# Nanobody mutants against a Pseudomonas DUF2931 family protein

Target, a DUF2931 family protein from Pseudomonas: ADNDPKLDSWSLDIDAPFYMQGMIELIVVEDIHGRYFRRPGGGTVGGDDPGLDREYARGWGPVGGNIYSISSIDLPKRIFVRWQSIVEQKTYKGWVDIPERGRSIMRGSTARRCPDWPDYPANPMISAVLGVAPGGVIRVWANDNCLNDNLIAGAQAEIEPLGPFQGKSNGR

Starting nanobody, numbered sequentially: EVQLVESGGGLVQAGGSLRLSCAASGSTISDDIVGWYRQAPGKQRVVVASISSDGEISYSNSVKGRFTISRDNAKNTVYLQMNSLKPEDTAVYYCWLFTEDLREYWGQGTQVTVSS

Folding the sequences together gives this model.
């Protein structure tokens, strides 16, 4: 309700399937006003088996170092990610556009209590997850006011060149 | 025009230390994300360490505790102190900038070779 505490920030987490070991290299968020939030990535993704009692319903789970609390910009219009997939020996990059439906879910997540749990306060902070996976897959979820993950966006990343050597010694 | 010039690479014995420097010109680095990448023979270029524009530092797991990234905004220079070097650290090391206008800049690279 209106008396429930709310934060001025929103959260972006970067997730991956646990079998994909990798590293986030660059995150850029463009908000609905054309402002940017930029970070060099927080570390590794994947590789940490969560066990049966910690497995997320979407099948992709959080890894340490890739959680961003964002207060300097508004809700996202699009998100850029570049990451290295260790399992594939490839680096991917791409933008994912966030549709207005997705932002509507995000705004709604803190606007009112879940009807199923009216005695619990509304969520204090808007939360979204960007997932990366082998093959260059990008997906974005947003929590709603009942903490359900809603798939709101997806994209196919392109391969970033391997650098001057393209996987060969001595730059050939 | 923005240019990055690395220095401080060379040959060093395992267990030794090197300090890499990256002098930037044509732009000030104070509001940039800065970092170091490396590329070993036959491998793709990977991030080693970075500093966000607000000062948060990140390291790859393979160098954490051994390498220290820093910057001196007054000298427009980024550093990488590399201690306890291993043969696996042998690579060309590249300085990297990502600016406020979303432009990415790379240095030409400096070779680091760690002999066993």
């Amino acid at each position: 309700a209106d008396n429930d505490p709310k934060l001025d920030s929103w959260s972006l987490d970067i997730d991956a399937p646990f079998y994909m070991q990798g590293m986030i290299e660059l995150i850029v968020v463009e908000d609905i006003h054309g402002r940017y939030f930029r970070r060099p990535g927080g570390g590794t993704v994947g590789g940490d088996d969560p066990g049966l009692d910690r497995e997320y319903a979407r099948g992709w789970g959080p890894v340490g170092g890739n959680i961003y609390s964002i207060s300097s910009i508004d809700l996202p219009k699009r998100i850029f990610v570049r990451w290295q997939s260790i399992v594939e020996q490839k680096t991917y990059k791409g933008w994912v556009d966030i549709p207005e439906r997705g932002r509507s879910i995000m705004r709604g997540s803190t606007a009112r209590r879940c009807p199923d749990w009216p005695d619990y306060p509304a969520n204090p902070m808007i939360s979204a997850v960007l997932g990366v996976a082998p093959g260059g897959v990008i997906r974005v979820w947003a929590n709603d006011n009942c903490l359900n993950d809603n798939l709101i966006a997806g994209a196919q990343a392109e391969i970033e060149p391997l650098g001057p050597f393209q996987g060969k010694s001595n730059g050939r | 025009e923005v240019q990055l010039v690395e220095s401080g690479g060379g040959l060093v014995q395992a267990g030794g230390s090197l300090r890499l420097s990256c002098a930037a010109s044509g732009s000030t680095i104070s509001d940039d994300i800065v970092g170091w990448y490396r590329q070993a023979p036959g491998k793709q270029r990977v991030v080693v360490a970075s500093i966000s524009s607000d000062g948060e530092i990140s390291y790859s797991n393979s160098v954490k505790g051994r390498f220290t990234i820093s910057r001196d905004n007054a000298k427009n220079t980024v550093y990488l102190q590399m201690n306890s070097l291993k043969p696996e650290d042998t690579a060309v090391y590249y300085c990297w900038l990502f600016t406020e206008d979303l432009r990415e800049y790379w240095g030409q690279g400096t070779q680091v070779t760690v002999s066993s």

All structures and binding effects described here were computed rather than measured.

## 1. I33L/E100D/L102F

I33L/E100D/L102F greatly weakened predicted binding. In the binder's CDR1, L33 kept isoleucine's contacts with target R38, R39 and P40, while CDR3 position 100 still only grazed R38. Nearby, L102 had rested against target Y36 and R38; the bulkier phenylalanine kept Y36 and reached V28 and W95 but left R38. The binder shifted, and its framework Y37 lost a hydrogen bond to target R82.

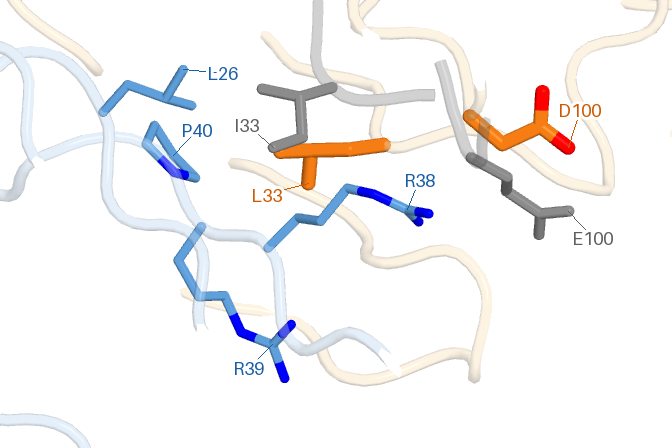
I33L and E100D near target R38, R39 and P40, with old side chains gray, new ones orange and target residues blue. These views use one predicted model apiece and draw its polar contacts as dashes; a bond that most other predictions lack is treated as absent in the text.

## 2. I33F/E104Y

Per the model, I33F/E104Y severely impaired recognition, leaving no reliable placement for the binder. Its CDR3 residue E104 had formed a salt bridge with target R82, which neutral tyrosine cannot make. Phenylalanine at 33 may also have crowded the target's R38–P40 stretch.

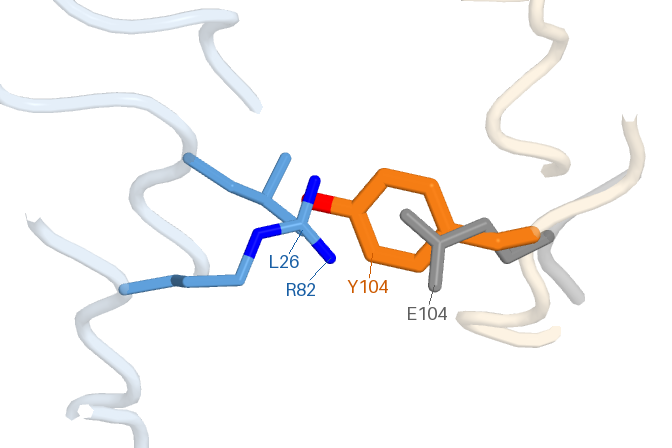
E104Y beside target L26 and R82, overlaid on the earlier pose.

## 3. S58F/T99D/L102V

With S58F/T99D/L102V, predicted binding became much looser and the docking uncertain. Binder S58, in CDR2, had skimmed target G41–G43, and T99, in CDR3, had hydrogen-bonded to R38 through its backbone. Phenylalanine may have been too large beside the glycines, or valine too short to replace L102 against target Y36.

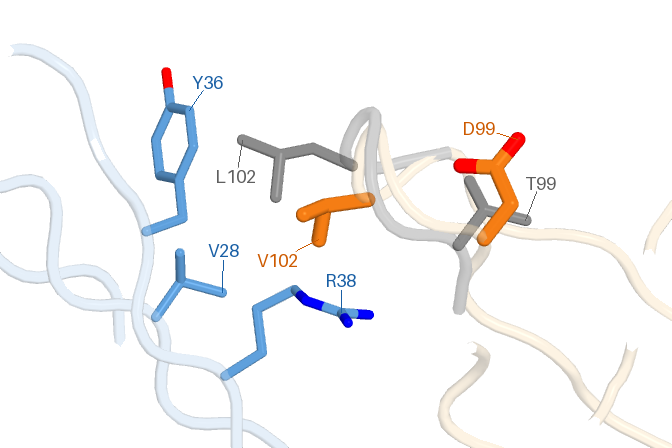
L102V and T99D near target V28, Y36 and R38, overlaid on the earlier pose.

## 4. D54E/W96Q

The modelled result of D54E/W96Q was a large loss of binding, with no dependable pose. D54E preserved the CDR2 charge that had paired with target R39, though on a longer side chain. W96Q replaced a CDR3 ring lying against target L26 with a polar amide, plausibly the costlier change.

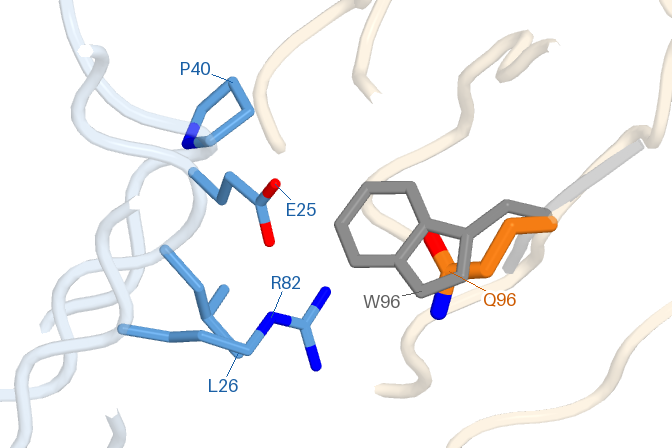
W96Q among target E25, L26, P40 and R82, overlaid on the earlier pose.

## 5. S58T/T99N/E100I

Judged against the running best, the predicted effect of S58T/T99N/E100I was about neutral. Binder T58, one methyl larger than serine, settled against target G42. N99 kept the backbone hydrogen bond to target R38, and I100 remained as peripheral as glutamate had been, suggesting that neither side chain mattered much. The starting design stayed the running best.

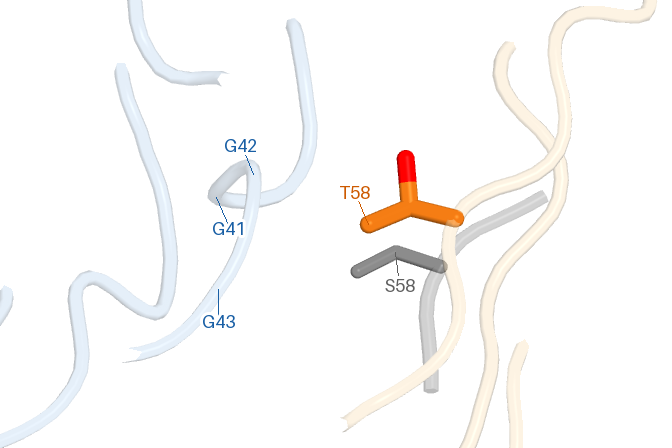
S58T beside target G41, G42 and G43.

## 6. D54S/F98S/L102E

D54S/F98S/L102E sharply weakened predicted binding, and the binder found no convincing position. Its CDR3 residue F98 had covered target L26, V28 and R38, with a backbone hydrogen bond to R38. Serine removed that ring, and glutamate at 102 put a charge beside the same largely nonpolar patch. D54S also gave up the charge that had paired with target R39.

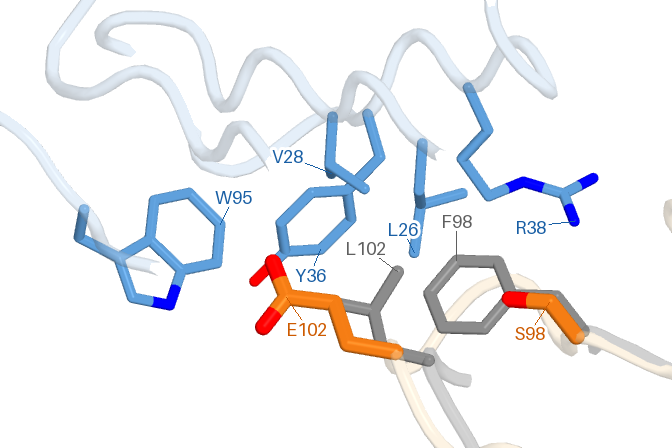
L102E and F98S near target L26, V28, Y36 and R38, overlaid on the earlier pose.

## 7. D31N/T99D

Per the model, D31N/T99D enhanced recognition of the target. Binder positions 31, in CDR1, and 99 both kept their backbone hydrogen bonds to target R38, and binder W96 gained contact with target P40. Moving a negative charge from 31 to 99 may have suited the arginine, but the contacts did not settle the cause. T99D had also been part of mutant 3, which suggested that its companions caused that loss. This mutant became the running best.

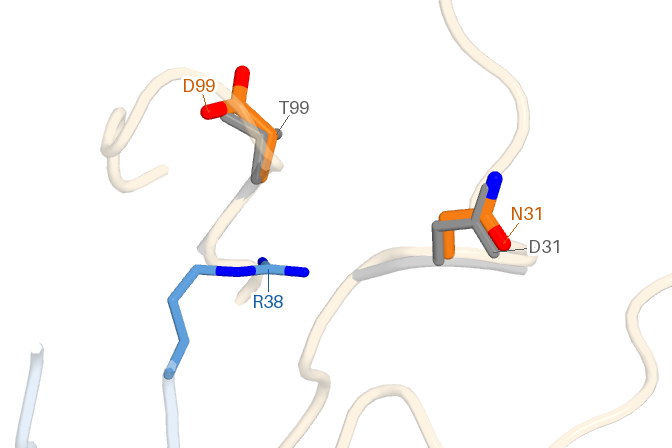
D31N and T99D around target R38.

## 8. I33L/F98L/L102P

Introducing I33L/F98L/L102P gave far looser predicted binding and no trustworthy complex. In the running best, binder L102 touched target V28, Y36, R38 and W95. Proline shortened that side chain and constrained the backbone, while leucine at 98 offered less surface to target L26 and V28. I33L changed the branching beside target P40.

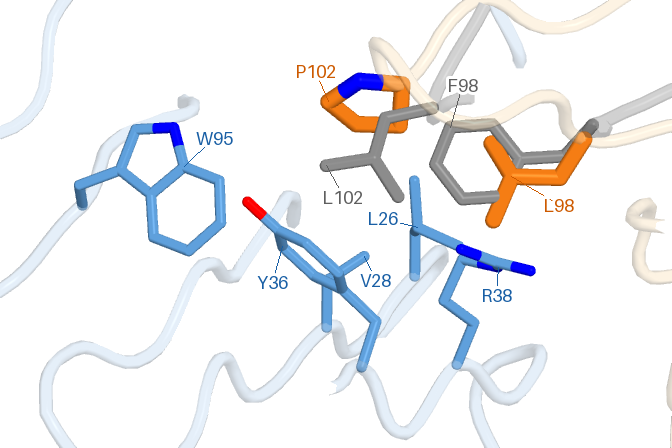
F98L and L102P near target L26, V28, Y36, R38 and W95.

## 9. F98V/R103P

F98V/R103P resulted in a major predicted loss of binding, with the docking unresolved. Valine was probably too small to span target L26, V28 and R38 as F98 had. Binder R103 had made no consistent target contact, but proline there could have distorted CDR3 between the contacting residues L102 and E104.

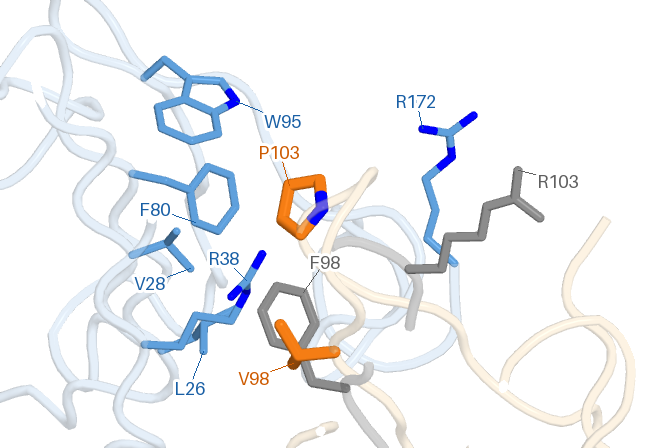
F98V and R103P shown with target L26, V28, R38 and W95.

## 10. D32Y/I33W

The computed effect of D32Y/I33W was a steep reduction in binding, and no credible pose emerged. Binder D32 had only brushed target R38, whereas I33 had fitted against R38–P40. Adjacent large aromatics may have overfilled this part of CDR1, and tyrosine also removed a negative charge near the arginine.

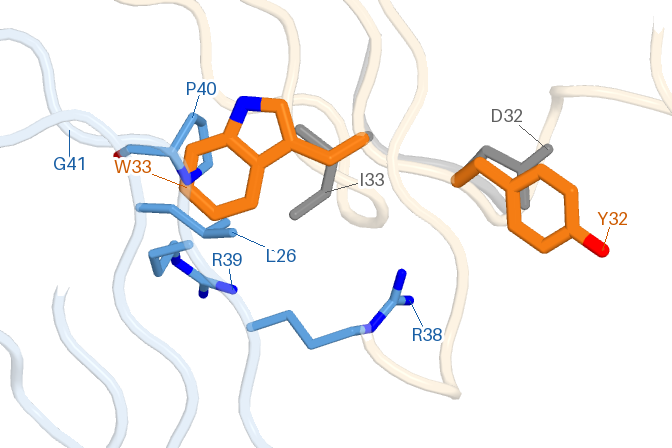
I33W and D32Y beside target R38, R39 and P40, overlaid on the earlier pose.

## 11. S53G/F98W

S53G/F98W greatly weakened predicted binding and left the binder's placement in doubt. Tryptophan kept position 98 aromatic but may have been too broad for the space between target L26, V28 and R38. Binder S53 had been marginal to R38, although glycine could have made CDR2 too flexible.

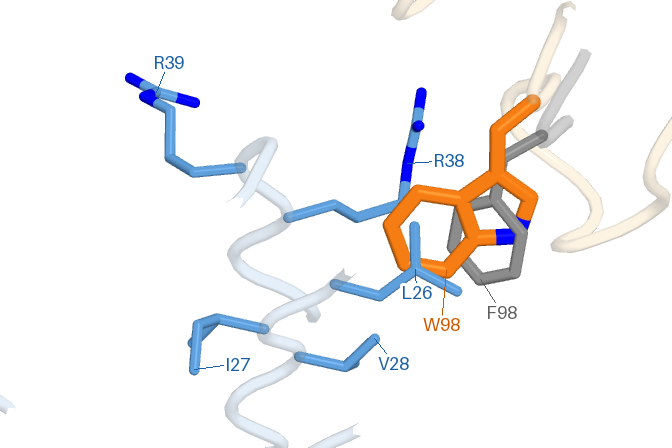
F98W against target L26, V28 and R38.

## 12. I33P/S52N/D54L

Per the model, I33P/S52N/D54L badly impaired recognition, and no clear binding mode remained. All three binder positions had faced the target's R38–P40 stretch. Proline removed a backbone NH at 33, asparagine added bulk where S52 had met P40, and leucine could not replace the salt bridge from D54 to R39. Any of these could have contributed.

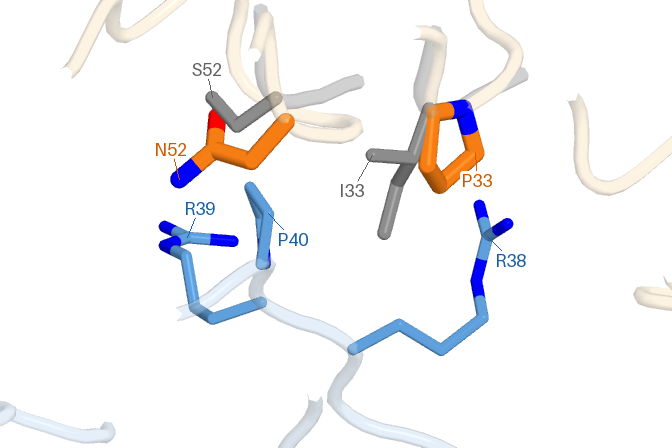
S52N and I33P near target R38, R39 and P40, overlaid on the earlier pose.

## 13. I33L/F98L/L102V

With I33L/F98L/L102V, predicted binding was again much looser and the pose unreliable. This differed from mutant 8 only in having valine at 102, so proline was not needed for the loss. Both mutants shrank binder side chains 98 and 102, which may have left target L26, V28 and Y36 poorly covered, though both also carried I33L.

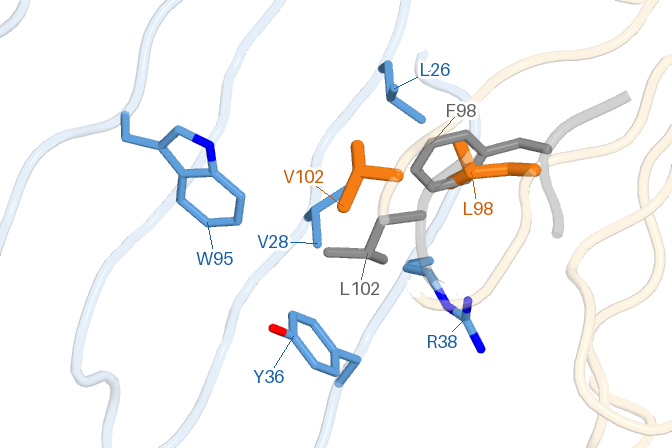
L102V and F98L near target L26, V28, Y36, R38 and W95.

## 14. I33V/I57T/S58A

The modelled result of I33V/I57T/S58A was an improvement in binding. The smaller binder V33 kept target R38 but released R39 and P40. In CDR2, position 57 still had no lasting target contact, and A58 lost serine's faint contact with target G41 and G42.

The binder shifted and its framework engaged differently. Its Y37 left target E25 and R82 for F165, its Q39 hydrogen-bonded to the backbone of target S169, and its Q44 met target M23. Trimming side chains may have allowed this repositioning, but no single mutation could be credited. This mutant became the running best.

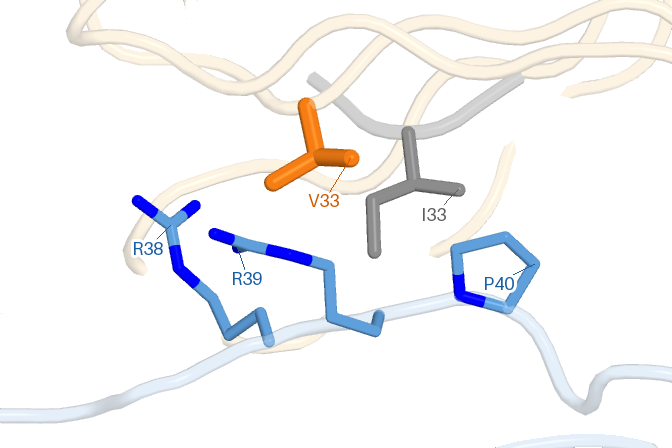
I33V beside target R38, R39 and P40.

## 15. N31D/V33I/L102H

Against the running best, the predicted effect of N31D/V33I/L102H was a large reduction in binding. Binder position 31 lost its backbone hydrogen bond to target R38, while I33 regained R39 and P40. The more polar H102 touched target Y36 and W95 but gave up leucine's contacts with V28 and R38. The binder shifted, losing its new framework contacts with target F165, S169 and M23. Two mutations merely restored starting residues, making histidine a suspect, though it was not tested alone.

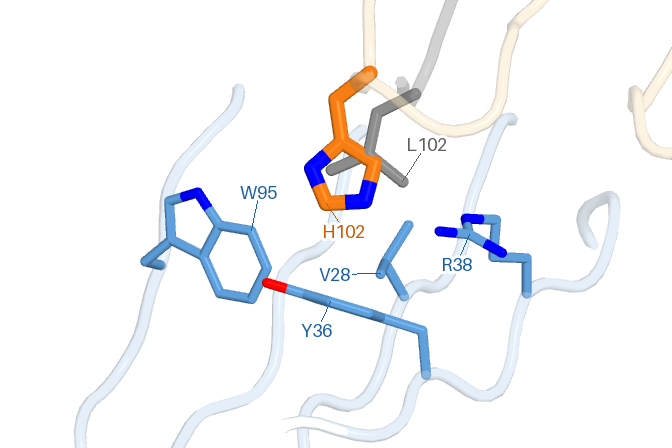
L102H among target V28, Y36, R38 and W95.

## The final design and what the target wants

The best design overall was mutant 14, carrying D31N/I33V/I57T/S58A/T99D relative to the start, with a confidently modelled interface and better predicted binding.

Final sequence: EVQLVESGGGLVQAGGSLRLSCAASGSTISNDVVGWYRQAPGKQRVVVASISSDGETAYSNSVKGRFTISRDNAKNTVYLQMNSLKPEDTAVYYCWLFDEDLREYWGQGTQVTVSS

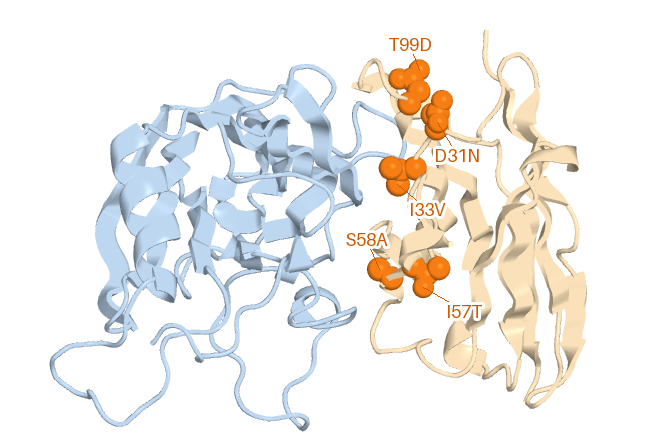
The final complex, with the target pale blue, the binder pale orange and side chains that differ from the start as orange spheres.

The predictions favored a binder organized around target R38, which hydrogen-bonded to the backbones of binder N31, F98 and D99. Position 99 accepted several small polar side chains. Beside it, binder W96, F98 and L102 supplied hydrophobic cover for target L26, V28, Y36 and P40. Every mutant that altered one of these three fared far worse, although always with other mutations present.

Acidic binder residues E56 and E104 paired with target R39 and R82. The framework also carried part of the interface, with binder Y37, R45 and W106 against target F165 and binder Q39 bonded to target S169.

Overall, the predictions favored keeping those aromatics, L102 and the salt bridges, with a compact branched side chain such as valine at 33 and a small one at 58. They disfavored mutants with aromatics at 33, a resized side chain at 98, polar replacements in the hydrophobic cluster, or prolines in the contacting loops.